# Minibinder design against coenzyme F420-reducing hydrogenase subunit delta

Target sequence, from Methanobacteriales: MPYDAEILVVGCGNILFKDDGFGPEVINALEDYFKDKEMPNDTMFIDAGTGATHFIFTLPHESWKKLIVVDVVEFDAEPGTLKIFSPYDMPRGAYENVHSWPVEEPLHDLAKDIEVVIVGCKPKEISAPNVEMGLSEPVKNAIPEAIEMILKEIGV

Starting minibinder, 63 residues: MTDEEIEEFMKEVAKEVFGKELSDLTEEEFKAVKRQIKVDSKIYDPEELKKLLIQYFYAFFNR

The two are predicted to dock like this:
Amino acid sequence: MPYDAEILVVGCGNILFKDDGFGPEVINALEDYFKDKEMPNDTMFIDAGTGATHFIFTLPHESWKKLIVVDVVEFDAEPGTLKIFSPYDMPRGAYENVHSWPVEEPLHDLAKDIEVVIVGCKPKEISAPNVEMGLSEPVKNAIPEAIEMILKEIGV
Amino acid sequence: MTDEEIEEFMKEVAKEVFGKELSDLTEEEFKAVKRQIKVDSKIYDPEELKKLLIQYFYAFFNR
């Protein structure tokens, strides 16, 4: 079992495509947060890039109790706005334009067996296919609150 | 792939495709591309990985 934990926190996206790097950057910040602290029991932080559907959401999940997906989500809000979604209340097509793979159906399937939440951030700009390093200011400024939301979801 | 293998792969592509050296990137550009290619190497086969690296380098070597 490649991810043998009870709680998985999975950051999705590409750091070279501006706000598409939100998920991975939050994972990086969480790892830094826990560098000098006791890690929560049976929790993994994963930078999945854009391969979460191919690589993670189709894996055997016998040990998993909760999946926390960290990603940008297109919804009607100001850039940098954070919201927790379930797979069942996602805006239609929310994932279609952010990553090259549809993720809605795999998340719906996982949600039948385990708790699944999406910590979503409204992006200002996703530069794909053009490379542009760095999060926009509103998305970058959302990271501290995103960490607090994720810590609450983990039960820390 | 190890960090050394990733750096050799990046060096090879920079030279073969762009006629550039890795030192032609800023420290931030080098670290970001390396980080992303390391993640991508877990997902994509070598042919796709090379296409991604070319896409990333194109932005920095043609700026």

The site included a target loop spanning Asn14 to Phe17, a glycine-rich stretch from Asp47 to Phe55, a helix bearing Glu25, and a loop with Pro129, Val131 and Met133. The starting binder met it with helices 2 and 3 and the loop between them. All structures here were modeled, and every effect on binding is a prediction, not a measurement.

Each mutant was compared with the template, the best design up to that point. Substitutions always refer to the binder.

## 1. Glu29Asp and Ile43Lys

Glu29Asp and Ile43Lys, both in helix 2, were predicted to destabilize the complex severely. Glu29 had rested on target Met133 and Ile43 on target Gly51, but the mutant could not be placed reliably. Aspartate has less reach, and lysine may have brought an unpaired charge to the glycine-rich stretch.

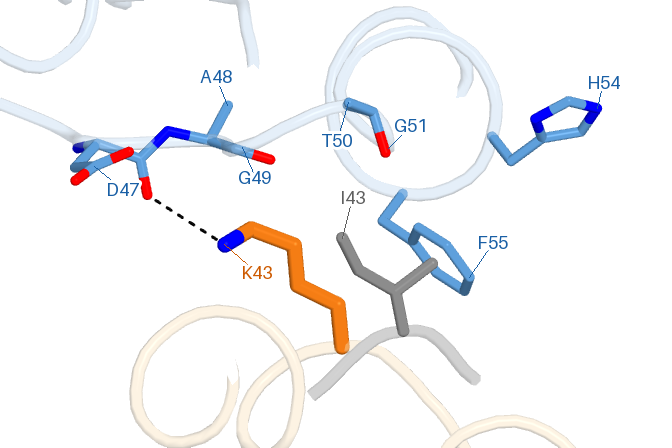
Ile43Lys near target Thr50, Gly51 and Phe55, with the old side chain in gray, the new one in orange and target residues in blue. Only one of the repeated predictions is pictured each time, with dashes for its possible hydrogen bonds; some don't hold up in repeat predictions, and the text doesn't count them.

## 2. Arg35Glu and Tyr56Glu

With Arg35Glu in helix 2 and Tyr56Glu in helix 3, predicted affinity fell steeply. Arg35 had formed salt bridges with target Glu25 and Asp47, while Tyr56 had hydrogen-bonded to target Asn14 and packed against Leu16. No dependable pose emerged. Charge repulsion at 35 and loss of the ring at 56 are both plausible causes.

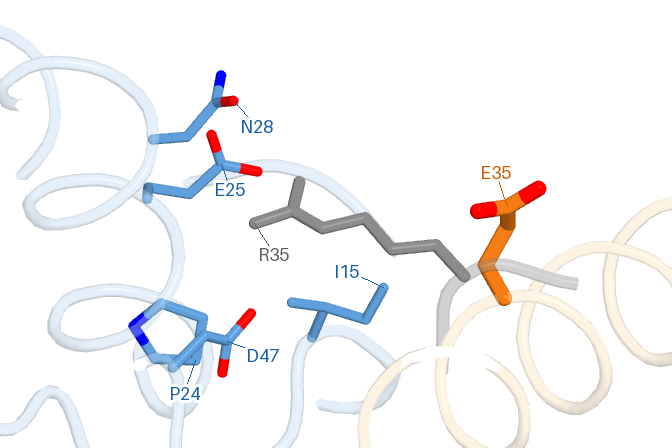
Arg35Glu with target Ile15, Glu25 and Asp47.

## 3. Glu28Tyr and Val39Pro

The helix 2 pair Glu28Tyr and Val39Pro scored far below the template. Glu28 had only grazed target Met133, and Val39 target Asp47 to Gly49, yet the binding mode became uncertain. Proline lacks a backbone amide hydrogen and may have distorted the helix.

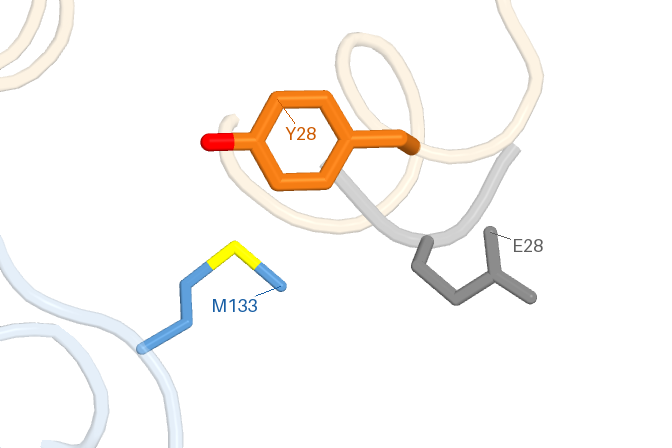
Glu28Tyr beside target Met133, with the mutant laid onto the template's pose.

## 4. Val39Ala and Ile43Ser

Val39Ala and Ile43Ser, a turn apart in helix 2, were predicted to stabilize the complex greatly. Ala39 settled against target Asp47, and Ser43 kept the packing on Gly51 while adding a hydrogen bond to its backbone. Binder Gln36 gained a hydrogen bond to the target's Gly13 backbone, and binder Asp40 bonded to both the backbone and side chain of Thr50.

Smaller side chains probably let the helix approach the exposed target backbone. That apparently outweighed losing Arg35's salt bridge to Asp47 and the packing of Glu29 and Phe60 on Met133. This mutant became the template.

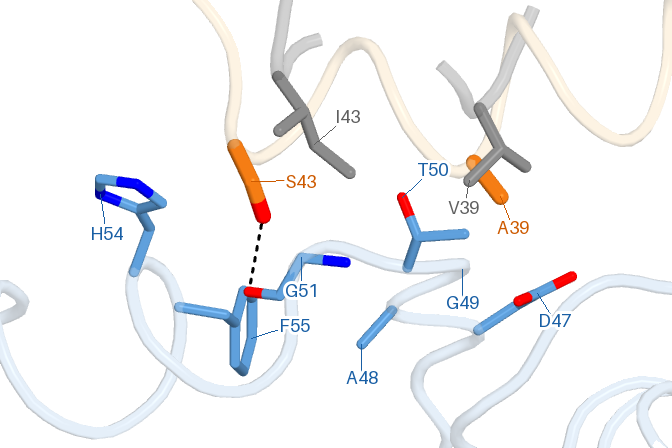
Ile43Ser and Val39Ala along target Asp47 to Gly51.

## 5. Ala32Val and Ala39Pro

Predicted affinity dropped sharply with Ala32Val and Ala39Pro in helix 2. The alanines had lain against target Met133 and Asp47, respectively, and the mutant had no trustworthy placement. Proline was again a suspect, although branched valine also suits a helix less well than alanine.

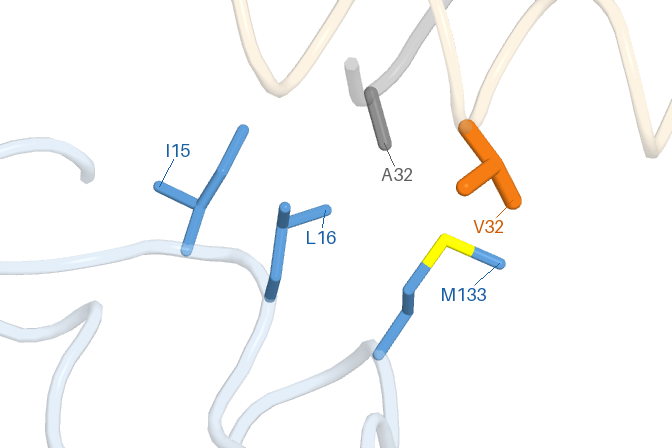
Ala32Val near target Ile15, Leu16 and Met133, with the mutant laid onto the template's pose.

## 6. Val33Glu and Asp40Glu

Combining Val33Glu and Asp40Glu in helix 2 gave a score far below the template's. Val33 had packed on target Leu16, whereas Glu33 made no lasting contact. Glu40 lay against target Phe55 instead of bonding to Thr50, and binder Tyr44 lost contacts with Thr50 too. A charge facing nonpolar Leu16 may have unsettled the interface.

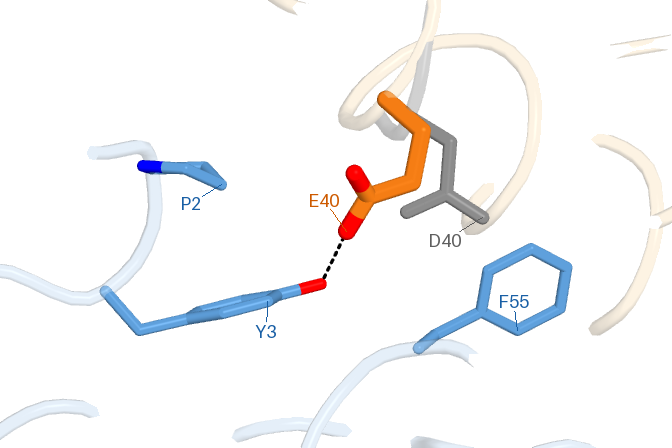
Asp40Glu near target Pro2, Tyr3 and Phe55, with the old binder laid onto the new pose.

## 7. Arg35Lys and Asp40Gln

Arg35Lys with Asp40Gln, both in helix 2, was predicted to be strongly destabilizing. Arg35 had engaged target Glu25 and the Pro24 backbone, and Asp40 had held Thr50. The mutant's position was unresolved. Lysine keeps the charge but offers fewer hydrogen-bonding options, and glutamine is a weaker acceptor than a carboxylate.

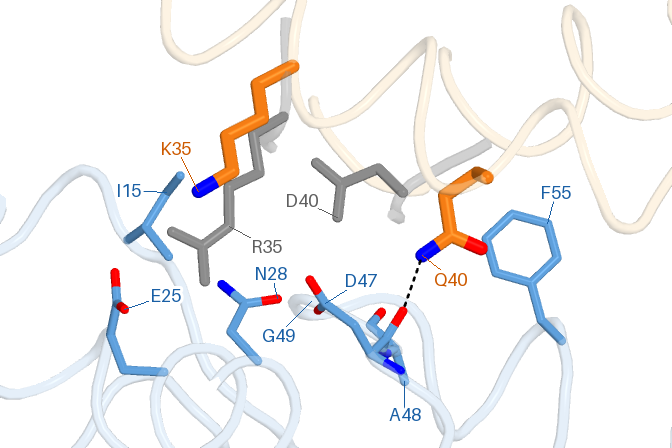
Arg35Lys and Asp40Gln with target Ile15, Glu25, Asp47 and Gly49.

## 8. Asp40Ser and Ser43Trp

The mutant carrying Asp40Ser and Ser43Trp in helix 2 scored far below the template. The original residues had hydrogen-bonded to target Thr50 and Gly51, and no convincing complex was modeled without them. Serine may be too short at 40, and tryptophan too bulky at 43.

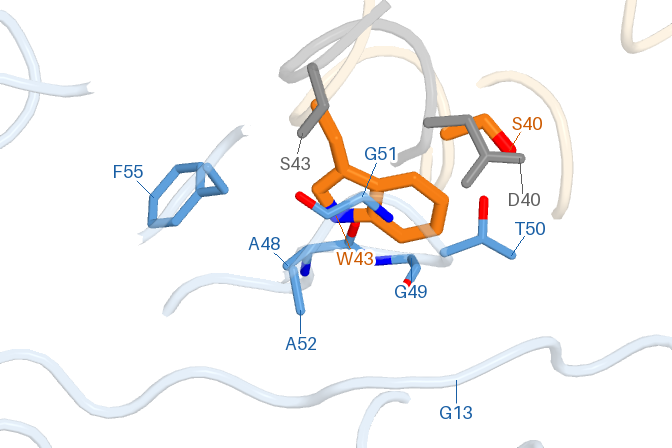
Ser43Trp and Asp40Ser near target Thr50, Gly51 and Phe55, with the mutant laid onto the template's pose.

## 9. Lys11Ala and Asp40Glu

Predicted affinity rose with Lys11Ala in helix 1 and Asp40Glu in helix 2. Position 11 had no steady target contact before or after. Glu40 kept aspartate's hydrogen bonds to target Thr50 and added packing on Gly49 and Thr50, although binder Tyr44 lost some contact with Thr50.

The longer acid plausibly fitted this loop better, though Ala11 could have helped indirectly. The result also cast suspicion on Val33Glu in mutant 6. Both substitutions entered the template.

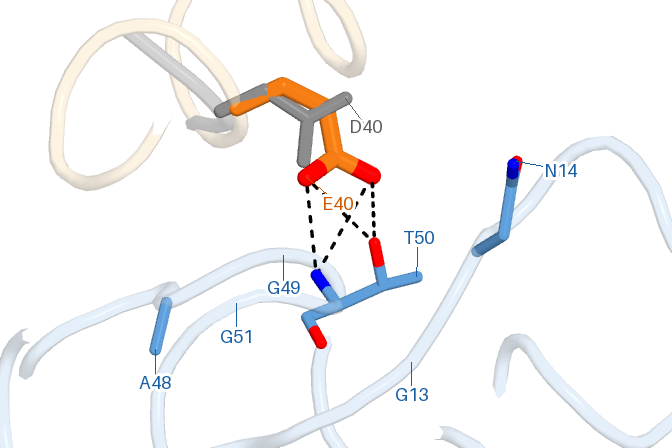
Asp40Glu with target Gly13, Gly49, Thr50 and Gly51.

## 10. Ile37Leu and Phe60Leu

Ile37Leu in helix 2 and Phe60Leu in helix 3 lowered predicted affinity sharply. Neither residue at 37 touched the target consistently, but the pose shifted. Phe60 had packed on target Val131, whereas Leu60 only brushed Asn14 and Thr50. Hydrogen bonds from binder Ser43, Tyr44 and Tyr56 to target Gly51, Thr50 and Asn14 disappeared. Altered packing within the binder may have moved its helices.

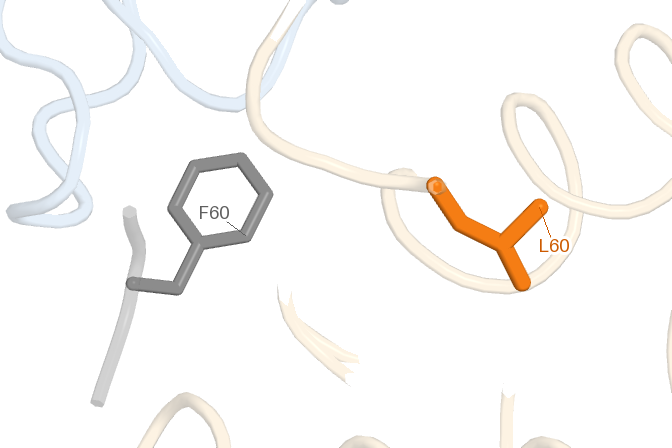
Phe60Leu, with the old binder laid onto the new pose and no target residue close enough to draw.

## 11. Ala39Tyr and Glu40Gln

Ala39Tyr and Glu40Gln, neighbors in helix 2, were predicted to destabilize the complex heavily. Ala39 had sat against target Asp47 and Glu40 had gripped Thr50, but the mutant found no well-defined pose. The ring probably lacked room, and the neutral amide may have bonded less effectively.

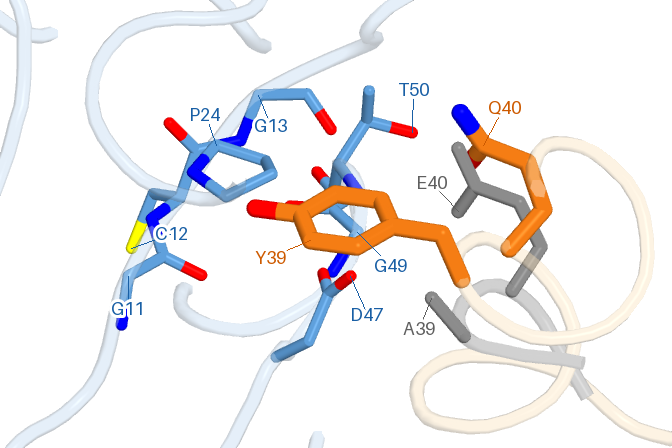
Glu40Gln and Ala39Tyr near target Gly13, Asp47 and Thr50, with the mutant laid onto the template's pose.

## 12. Gln55Met and Phe60Leu

The helix 3 pair Gln55Met and Phe60Leu scored above the template. Gln55 had only skimmed target Phe17 and Pro129, whereas Met55 packed on Phe17. Leu60 took over the contact with target Val131. Binder Tyr56 gained packing on Asn14 and Phe17, and binder Val33 on Leu16.

Flexible, nonpolar methionine suits an aromatic neighbor, which may explain the gain. Leucine was tolerated at 60 here, pointing toward Ile37Leu, or that particular pairing, as the problem in mutant 10. Both substitutions were carried forward.

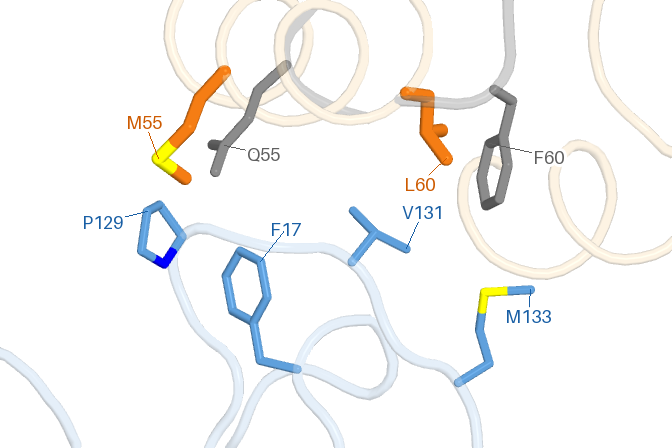
Phe60Leu and Gln55Met with target Phe17, Pro129, Val131 and Met133.

## 13. Arg35Lys and Ala59Glu

Arg35Lys in helix 2 and Ala59Glu in helix 3 brought a large fall in predicted affinity. Lys35 still packed on target Ile15 but lacked arginine's salt bridge to Glu25. Ala59 had lightly touched target Pro129 and Val131, a nonpolar surface that Glu59 did not engage. Binder Met55 also lost its packing on Phe17, so both helices may have loosened.

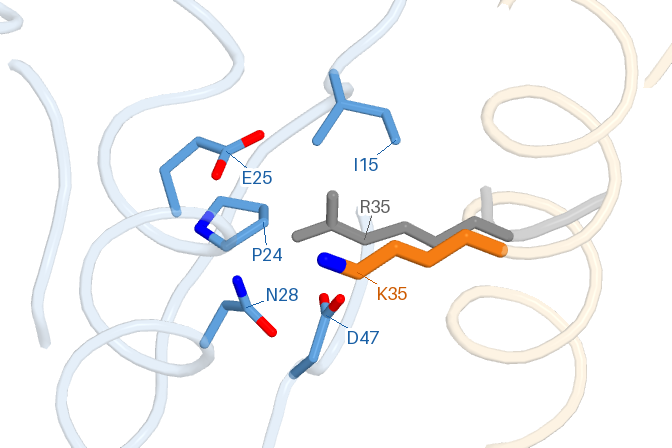
Arg35Lys with target Ile15, Glu25 and Asp47.

## 14. Ala32Met and Tyr44Met

With Ala32Met in helix 2 and Tyr44Met in the following loop, the design scored far below the template. Met32 added target Ile15 to the existing Met133 contact. Met44, however, hardly reached target Thr50, where tyrosine had hydrogen-bonded and packed while also covering Gly51. The bond from binder Ser43 to Gly51 went too. Extra nonpolar contact apparently could not offset these losses.

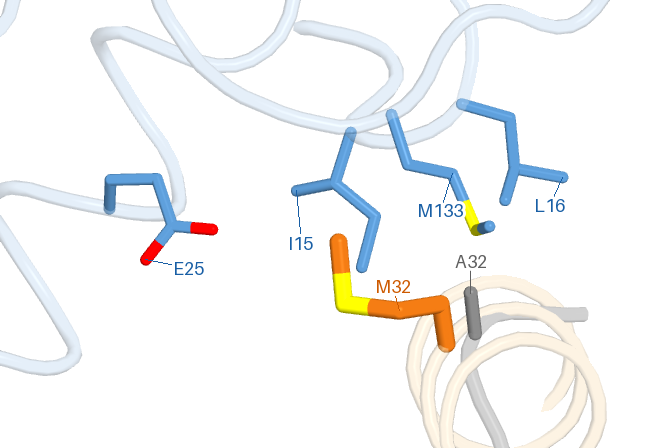
Ala32Met with target Ile15, Leu16 and Met133.

## 15. Arg35Met and Glu40His

A major destabilization was predicted for Arg35Met and Glu40His in helix 2. These replaced the partners of target Glu25 and Thr50, and the binder could not be positioned with confidence. Methionine cannot form a salt bridge, and histidine probably mimicked the carboxylate poorly.

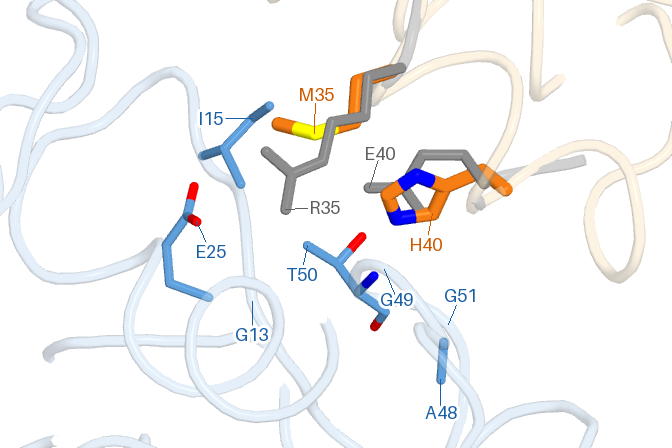
Glu40His and Arg35Met near target Ile15, Glu25 and Thr50, with the mutant laid onto the template's pose.

## 16. Gln36Asn and Tyr44Ala

Predicted affinity fell a long way with Gln36Asn in helix 2 and Tyr44Ala in the loop. Gln36 had hydrogen-bonded to the backbone of target Gly13 and Ile15, while the shorter Asn36 bonded to Asn14 instead. Ala44 gave up tyrosine's contacts with target Thr50 and Gly51. Binder Arg35 regained its salt bridge to Asp47, but this seemingly did not compensate.

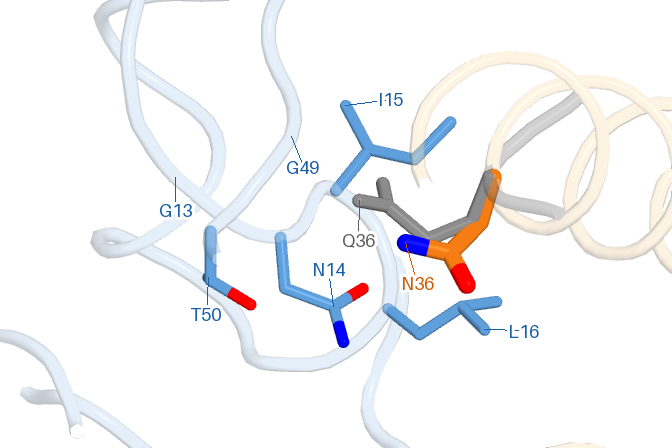
Gln36Asn with target Gly13, Asn14, Ile15 and Leu16.

## 17. Glu12Lys and Ser43Ile

Glu12Lys in helix 1, together with Ser43Ile in helix 2, scored well below the template. Position 12 stayed out of steady contact. Ile43, the starting residue, added packing on target Ala48 but could not keep serine's hydrogen bond to Gly51. Binder Glu40 lost its packing on Gly49 and Thr50, and binder Lys42 its bond to the Asp47 backbone. This fitted the idea that bulk here holds the helix away, though the charge reversal at 12 may have contributed.

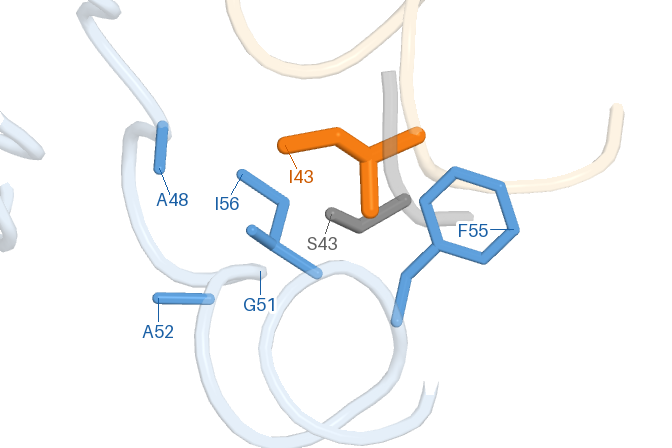
Ser43Ile with target Ala48, Gly51 and Phe55.

## 18. Glu40Ala and Tyr44Phe

Glu40Ala in helix 2 and Tyr44Phe in the loop were predicted to destabilize the complex markedly. Both original residues had hydrogen-bonded to target Thr50, and the mutant's pose was unreliable. Removing the carboxylate and hydroxyl together probably left that threonine without its partners.

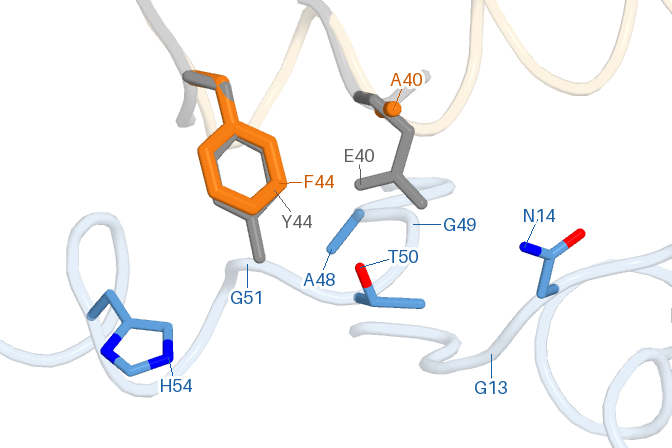
Glu40Ala and Tyr44Phe near target Gly49, Thr50 and Gly51, with the mutant laid onto the template's pose.

## 19. Arg35Phe and Ser43Glu

The helix 2 substitutions Arg35Phe and Ser43Glu sent predicted affinity steeply down. Arg35 had paired with target Glu25, and Ser43 had fitted against Gly51 and Phe55. The modeling settled on no clear pose. Phenylalanine offers the acid no countercharge, and glutamate may be too large and charged for position 43.

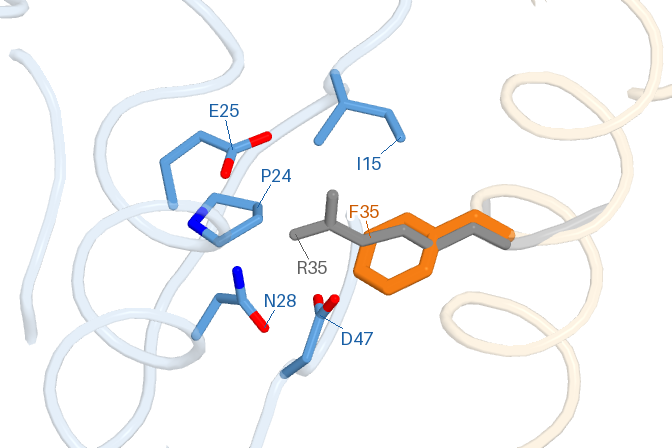
Arg35Phe near target Ile15, Glu25 and Asp47, with the mutant laid onto the template's pose.

## What the predictions favor

Mutant 12 was the best design overall, scoring far above the start with a confidently modeled interface. It carried Lys11Ala, Val39Ala, Asp40Glu, Ile43Ser, Gln55Met and Phe60Leu.

Final sequence: MTDEEIEEFMAEVAKEVFGKELSDLTEEEFKAVKRQIKAESKSYDPEELKKLLIMYFYALFNR

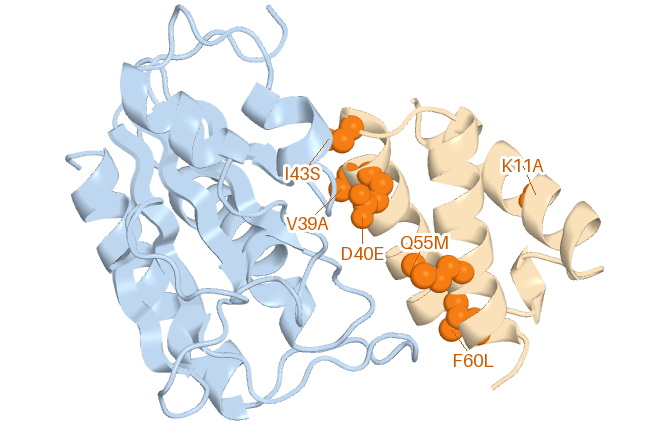
The final complex, with the target in pale blue, the binder in pale orange and side chains that differ from the start as orange spheres.

Substitutions always came in pairs, so preferences at single positions are inferences. The predictions favored a helix 2 that lay close to the target's glycine-rich stretch, with small residues at binder positions 39 and 43: alanine against Asp47 and serine bonding to Gly51. They favored an acid at 40, probably glutamate, and tyrosine at 44, both holding target Thr50. Binder Gln36 reached the backbone of target Gly13 and Ile15, and binder Arg35 paired with Glu25.

Beside this polar core, the preferred contacts were largely nonpolar: binder Ala32 on target Met133, Val33 on Leu16, Met55 on Phe17 and Leu60 on Val131. Binder Tyr56 both packed on the Asn14 to Phe17 loop and hydrogen-bonded to it.

The predictions argued against proline in helix 2, bulk at 39 or 43, neutral residues at 40, and acids facing the nonpolar patches from 33 or 59. They also disfavored replacing Arg35, Gln36 or Tyr44, even with close chemical relatives.